Client: The target is an N-acetyltransferase domain-containing protein: MTPLELGLELVPAERKQIISRLMQFYLYDFTRYLDLDVDRDGAFPAYPGLEAYWNSGHNKYPYLITCDNRPAGFALVDRLLRSSEGQYYMTEFFVMQKYRRSGVGKWAAHRLFDMFPGDWKVSQIRANEPARSFWHRVIGEYTKGSFKEKFNPQQGNPSQYFSTLNAGKVNK

The starting minibinder is: MNDGLIRFIVERYYDMFEDFGDDDVKEVVKFLKELLRESTNPEVRRLIKEMLKEISIRSKKRR

The predicted pose of the binder on its target:
Amino acid sequence: MTPLELGLELVPAERKQIISRLMQFYLYDFTRYLDLDVDRDGAFPAYPGLEAYWNSGHNKYPYLITCDNRPAGFALVDRLLRSSEGQYYMTEFFVMQKYRRSGVGKWAAHRLFDMFPGDWKVSQIRANEPARSFWHRVIGEYTKGSFKEKFNPQQGNPSQYFSTLNAGKVNK
Amino acid sequence: MNDGLIRFIVERYYDMFEDFGDDDVKEVVKFLKELLRESTNPEVRRLIKEMLKEISIRSKKRR
């Protein structure tokens, strides 16, 4: 068994098109849940606010996930400025179909949790049960089950809340 | 048509709403107003306006 060579890279502005191209596959996955149409050129619309990950200067982190030196997915992480502590959001997270069931998603998520210690929130569309199941498993394994789940009262979207400062800190 | 994606993004921000600080609120309001200008779907526009109203109410309570 040959270990996968996994990587997680901040994407500089000169390489941002990698994320916008992978975004097309991500949006395709979401056509099951969203009312999305391709334009006359066969592309989904530009993701609103994507440019801010390079134009805002800080608190927005565009990562490329790689496997064996090939693009395998991406993650968009946001840090919100709170009065006393930062809070991190997994704003978007995508792994190409080829790399699902290979542990790439779990590895990348856990790596990001390690790199950004603090309070985290992850949300899913209510209808996207596979995504919710994935995040329950990934967060549950990282935190040894120490997370809370709440549902948005308007849309019913689930969100998981956890701290990477408290994960695994329960001694026995 | 951008309205399905705009709805997705607005719903994402709605889910994050209670965690925004004062500086984050200003950026979110600016962004939501941009999305409102781009949206033509009445239901999506109502969702954006509702969130802007809730942000305003929360800001008054925090003073």
């Amino acid at each position: 068994m040959t270990p996968l060579e996994l990587g997680l890279e901040l994407v500089p502005a000169e390489r941002k098109q990698i994320i916008s191209r992978l975004m097309q596959f991500y949006l395709y996955d979401f056509t099951r849940y969203l009312d999305l149409d391709v334009d006359r050129d066969g592309a989904f619309p530009a993701y609103p606010g994507l440019e801010a990950y390079w134009n805002s200067g800080h608190n927005k982190y565009p990562y490329l996930i790689t496997c064996d030196n090939r693009p395998a997915g991406f993650a968009l992480v946001d840090r919100l400025l709170r009065s006393s502590e930062g809070q991190y959001y997994m704003t978007e997270f995508f792994v190409m179909q080829k790399y699902r069931r290979s542990g790439v998603g779990k590895w990348a998520a856990h790596r990001l949790f390690d790199m950004f210690p603090g309070d985290w929130k992850v949300s899913q569309i209510r209808a996207n049960e596979p995504a919710r199941s994935f995040w329950h498993r990934v967060i549950g394994e990282y935190t040894k089950g120490s997370f809370k789940e709440k549902f948005n009262p308007q849309q019913g979207n689930p969100s998981q809340y956890f701290s990477t400062l408290n994960a695994g800190k329960v001694n026995k | 048509m951008n309205d399905g994606l705009i709805r997705f993004i607005v719903e994402r921000y709605y889910d994050m709403f209670e965690d925004f600080g004062d500086d984050d609120v200003k950026e979110v309001v600016k962004f939501l107003k941009e999305l409102l200008r781009e949206s033509t779907n009445p239901e999506v526009r109502r969702l954006i306006k509702e969130m802007l109203k809730e942000i305003s109410i929360r800001s008054k309570k925090r003073r």

Consultant: All structures and binding effects here are predictions, and experiments might show something different.

Client: The first step changes F to L at position 8, in the binder's first helix. What happens?

Consultant: The modelled interaction gets stronger, so L8 enters the parent sequence. Leucine keeps phenylalanine's contacts with the target's hydrophobic F30, L34 and I125, but drops E92. Binder R12 also gains a hydrogen bond to target Y26, perhaps because the smaller neighbour lets it settle.

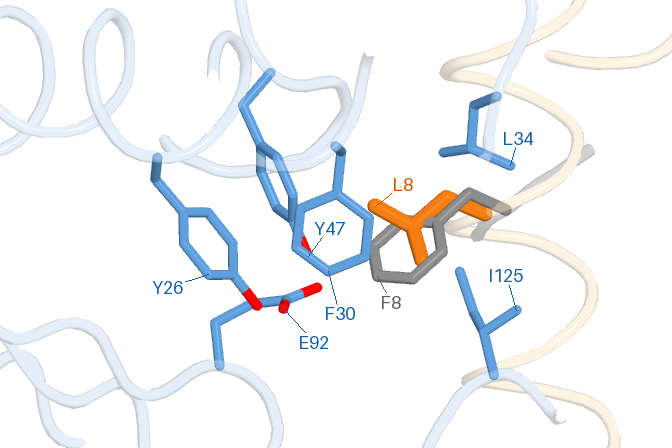
F to L at position 8, with the old side chain gray, the new one orange, and target residues including F30, L34 and I125 blue. The close-ups each come from a single predicted structure, whose polar contacts are dashed; only those that persist from model to model count as bonds in the text.

Client: And R to K at position 12, one turn along?

Consultant: That is expected to reduce affinity, so R12 stays. Both side chains form a salt bridge with target E92 and a hydrogen bond to T91's backbone, but lysine misses Y26. Arginine's broad tip probably serves more partners at once.

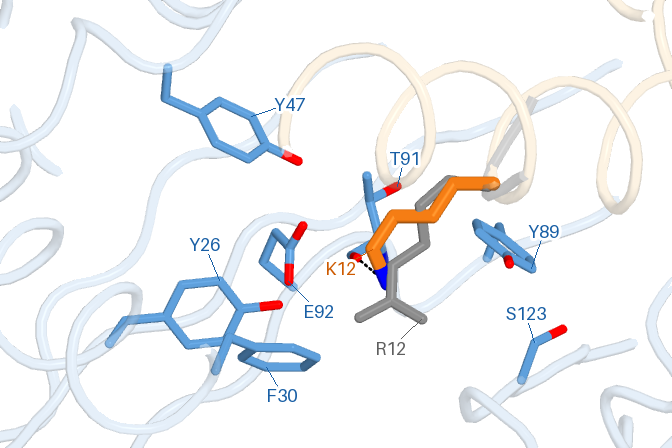
R to K at position 12, near target Y26, T91 and E92.

Client: What about F to E at position 20, in the loop after that helix?

Consultant: The modelled interaction weakens, and F20 is kept. Glutamate still meets target L80 and adds R82, but a charged group is likely a poorer companion for that leucine than an aromatic ring.

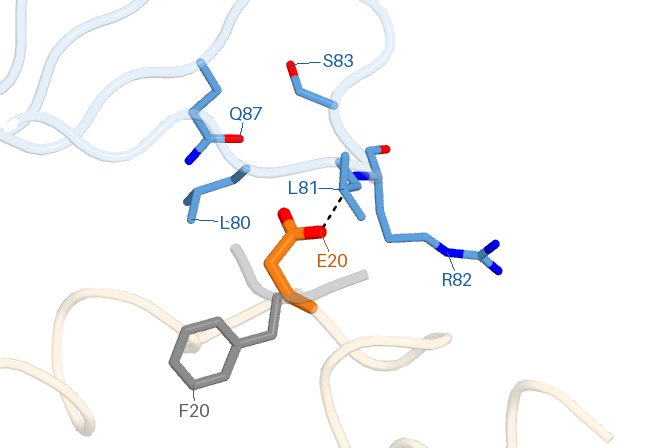
F to E at position 20, near target L80 and R82.

Client: How does M to Y at position 16, in the first helix, fare?

Consultant: Lower affinity is expected, so the mutation is dropped. Methionine lies against target L80 and Y89, whereas tyrosine trades L80 for K121. The rigid ring may fit less well than a flexible chain.

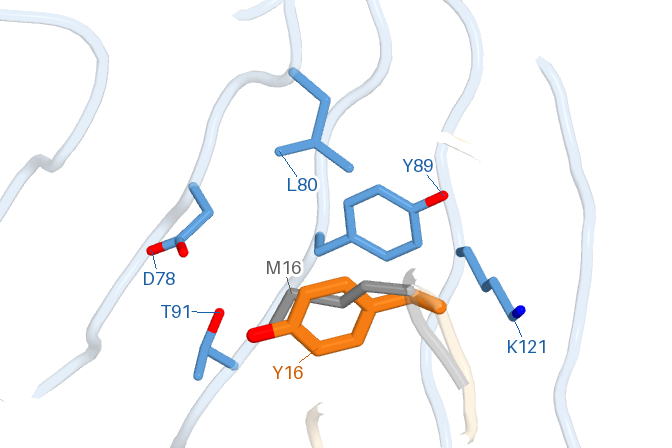
M to Y at position 16, near target L80, Y89 and K121.

Client: In the second helix, what does F to Y at position 31 do?

Consultant: Predicted affinity stays about the same, and F31 remains. The ring keeps target G49 but loses P48. A new backbone hydrogen bond between binder G4 and target D35 may compensate.

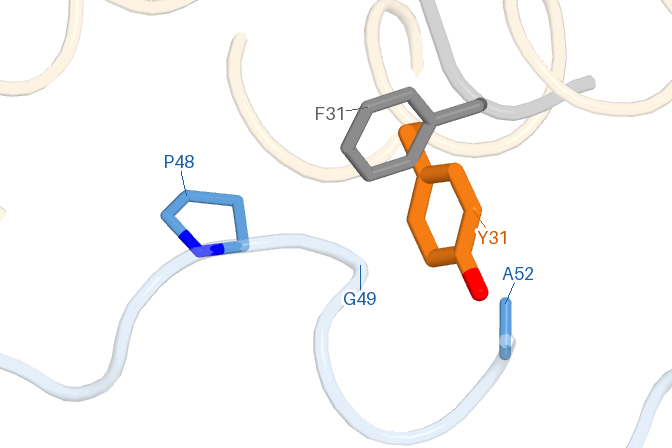
F to Y at position 31, near target P48 and G49.

Client: Suppose the mutation is R to Q at position 12?

Consultant: It weakens the modelled interaction. Glutamine hydrogen-bonds to target Y47, E92 and the T91 backbone, but gives up the salt bridge and the Y26 bond. Taken with lysine, this suggests that both charge and shape matter, and arginine stays.

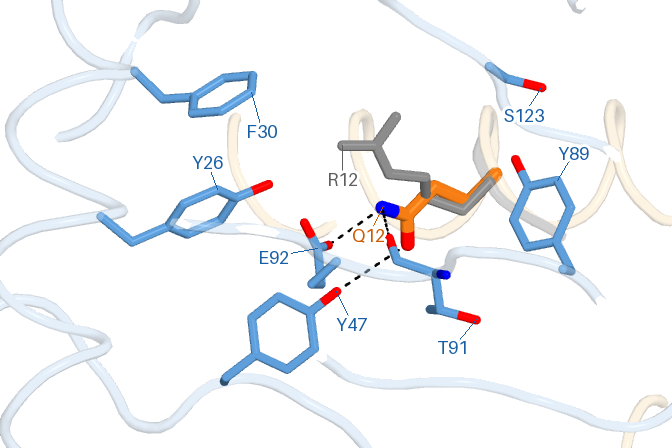
R to Q at position 12, near target Y47, T91 and E92.

Client: What comes of R to F at position 7, in the first helix?

Consultant: Little change in affinity is expected, so the parent sequence stands. Arginine only grazes target Q155, while phenylalanine rests against L34, a hydrophobic contact that apparently brings no net benefit.

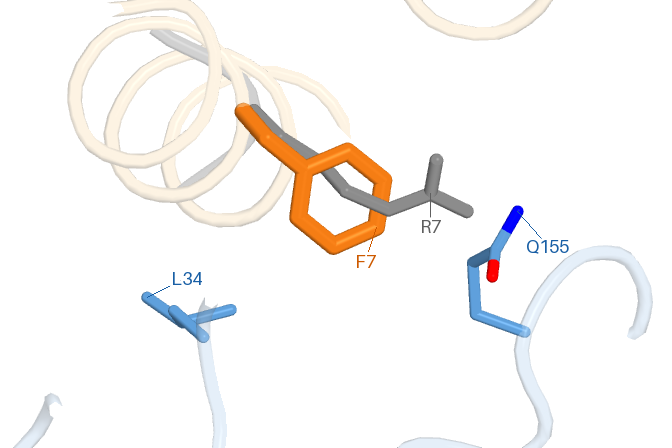
R to F at position 7, near target L34 and Q155.

Client: And E to K at position 11, in the same helix?

Consultant: The modelled interaction gets far weaker, so E11 stays. Glutamate sits against target Q155 and hydrogen-bonds to N157. Reversing the charge may disrupt that arrangement, but the mutant cannot be placed reliably, so its contacts are unknown.

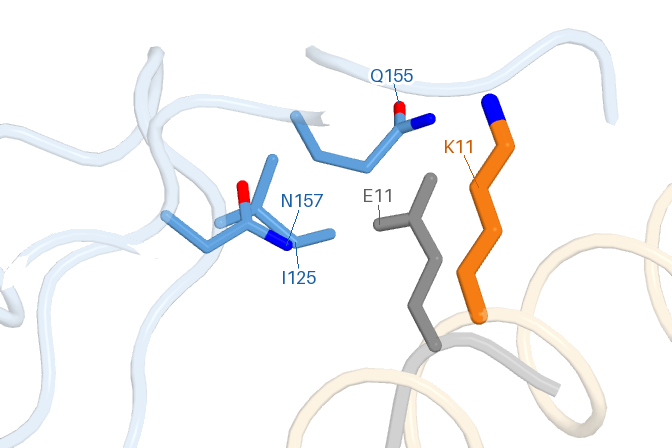
E to K at position 11, near target Q155 and N157.

Client: The next step is G to Y at position 4, near that helix's start.

Consultant: That is expected to reduce affinity sharply and is discarded. Glycine just brushes the target loop from L34 to L36. Tyrosine presses against D35, and binder D19 loses its salt bridge to target K121, so the added bulk may shift the helix.

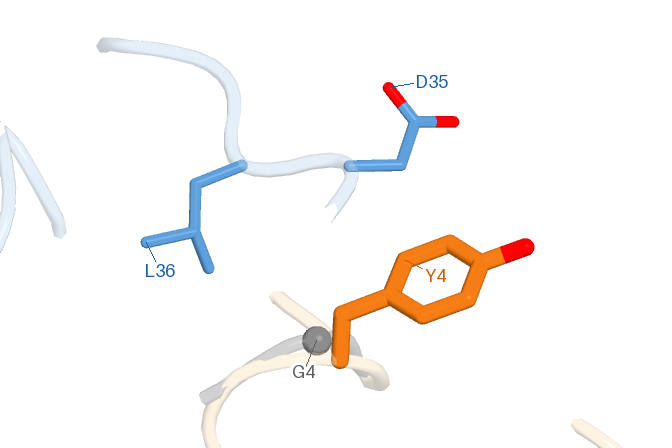
G to Y at position 4, near target D35 and L36.

Client: Next door, what about L to Y at position 5?

Consultant: A much weaker modelled interaction results, and L5 is retained. Leucine nestles among target L27, P45, Y47 and P48. Tyrosine reaches L36 and hydrogen-bonds to the P45 and Y47 backbones, but no longer nestles against Y47, and the binder's D19 salt bridge goes again. Extra hydrogen bonds may not repay a poorer fit.

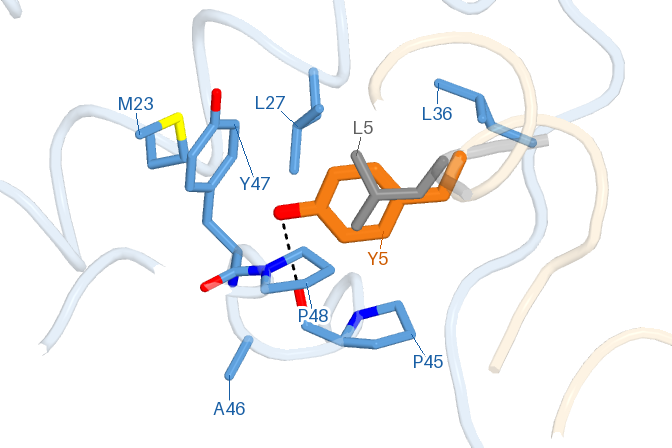
L to Y at position 5, near target L27, P45, Y47 and P48.

Client: What happens with E to F at position 11?

Consultant: Affinity is expected to fall, so glutamate remains. The ring touches target S123, Q124 and N157, but leaves Q155 and cannot replace the N157 hydrogen bond. Both replacements here suggest that a hydrogen-bond acceptor is preferred.

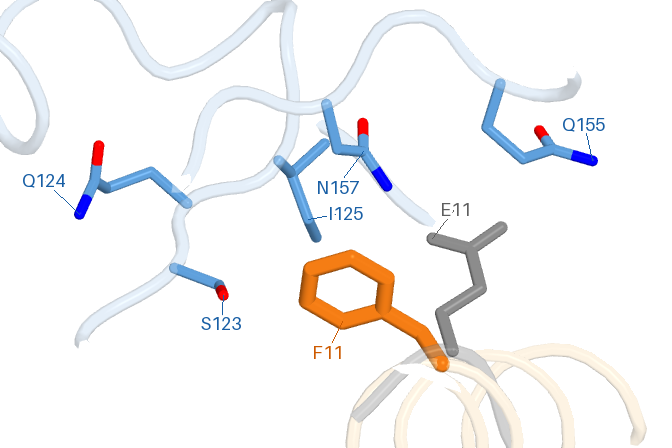
E to F at position 11, near target S123, Q124 and N157.

Client: And E to M at position 18, late in the first helix?

Consultant: The modelled interaction is essentially unchanged, and E18 stays. Methionine has no lasting target contact, losing the K121 salt bridge and a backbone hydrogen bond with R82. New contacts, binder F17 with target L80 and binder F20 with target Q87, may offset this.

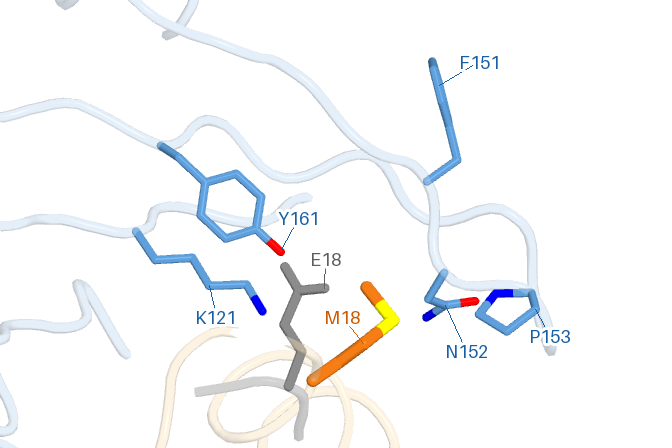
E to M at position 18, with the old binder laid onto the new pose, near target K121 and Y161.

Client: Beside it, what does D to L at position 19 do?

Consultant: It is expected to enhance affinity, and L19 joins the parent sequence. Leucine gives up the salt bridge to target K121 but lies against K121 and Y89 as well as L80 and Q87, and its backbone bonds to that of R82. This patch seems to reward nonpolar coverage over charge pairing. Binder L8 loses target I125, as in several weaker and neutral variants, so that loss alone explains little.

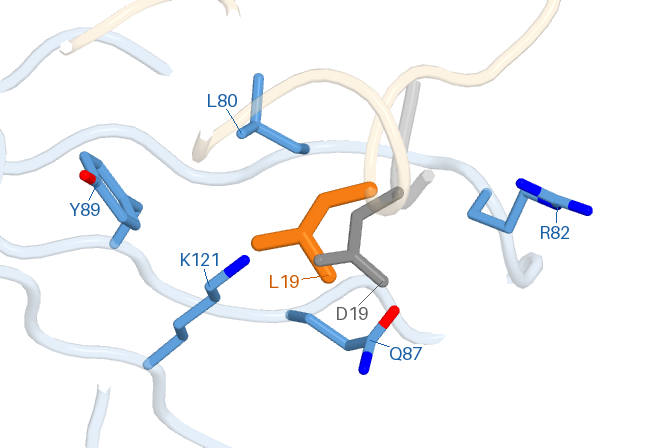
D to L at position 19, near target L80, Q87, Y89 and K121.

Client: In the third helix, how about E to D at position 50?

Consultant: Predicted affinity holds about level, so E50 is kept. Glutamate hardly reaches target Q154 and the shorter aspartate makes no consistent contact, so there is probably little to lose.

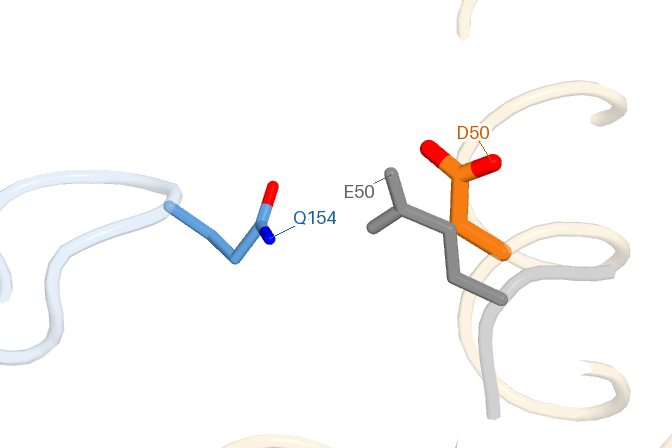
E to D at position 50, near target Q154.

Client: What follows from M to Q at position 16?

Consultant: The modelled interaction strengthens, and Q16 is carried forward. Glutamine preserves the contacts with target L80 and Y89 and adds a hydrogen bond to T91. Unlike tyrosine, it seems slim enough to bring a polar group without leaving L80. Binder R58 also gains a hydrogen bond to target Q154 and escapes the like charge of R82, which may help.

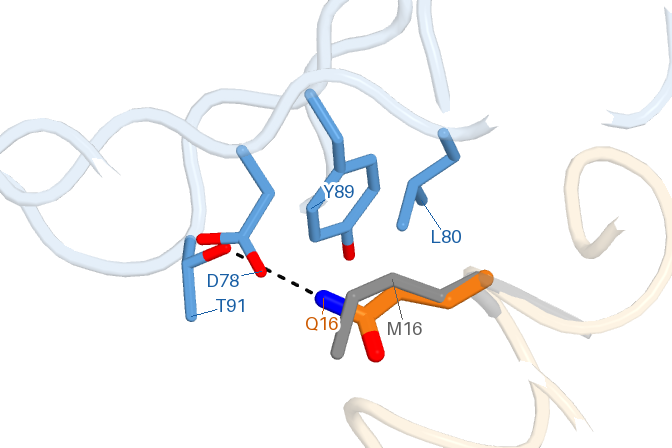
M to Q at position 16, near target L80, Y89 and T91.

Client: And M to R at position 1, at the binder's tip?

Consultant: This mutation is expected to reduce affinity and is left out. Methionine has no stable target contact and arginine only skims target D37. Binder D15 loses target Y89, but the contacts do not clearly explain the result.

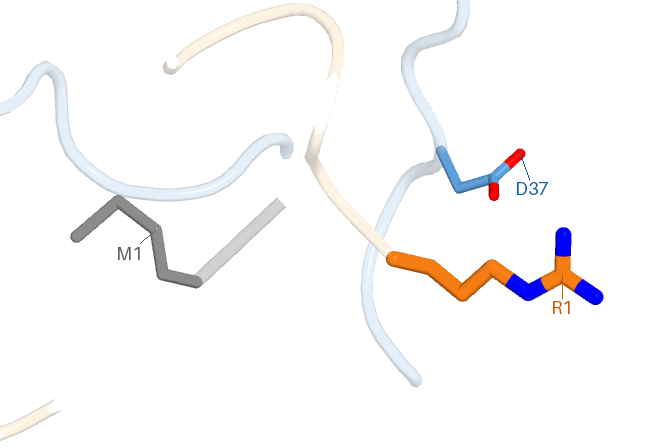
M to R at position 1, with the old binder laid onto the new pose, near target D37.

Client: What does E to M at position 18 do in the current parent sequence?

Consultant: This time the modelled interaction gets far weaker, so E18 stays. Glutamate now hydrogen-bonds to target Y161 besides pairing with K121, while methionine merely brushes R82. Binder L19 also loses its backbone bonds to target L81 and R82. A mutation that is neutral in one setting can evidently become costly once its neighbours change.

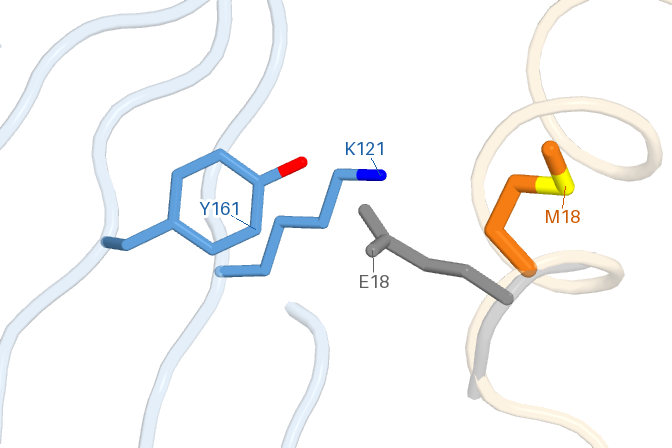
E to M at position 18, near target K121 and Y161.

Client: Which design comes out best overall?

Consultant: The one combining F to L at position 8, M to Q at position 16 and D to L at position 19. Its modelled interaction is far stronger than the starting design's, and its interface is predicted with confidence.

Its sequence is: MNDGLIRLIVERYYDQFELFGDDDVKEVVKFLKELLRESTNPEVRRLIKEMLKEISIRSKKRR

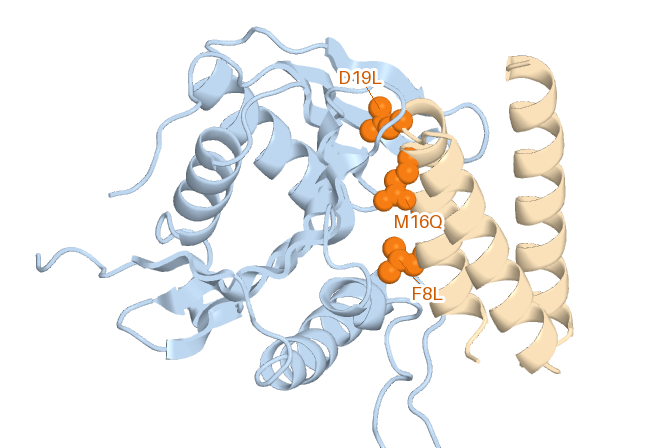
The whole final complex, with the target pale blue, the binder pale orange and the side chains that differ from the start as orange spheres.

Client: So what does this target want from a binder?

Consultant: The predictions favor an interface carried mainly by the first helix. They favor leucines at binder position 5 against target Y47 and P48, at 8 against F30 and L34, and at 19 against L80 and Y89, with binder F20 also covering L80.

Among these, they favor well-matched polar groups: binder E11 for target N157, binder R12 for target Y26, T91 and E92, binder Q16 for target T91, and binder E18 for target K121 and Y161. Binder D15 also bonds to target N152, though no step tests it.

They argue against tyrosine's bulk at binder positions 4, 5 and 16, lysine or phenylalanine at 11, glutamate at 20 and arginine at 1, and against giving up R12 or, once Q16 and L19 are present, E18.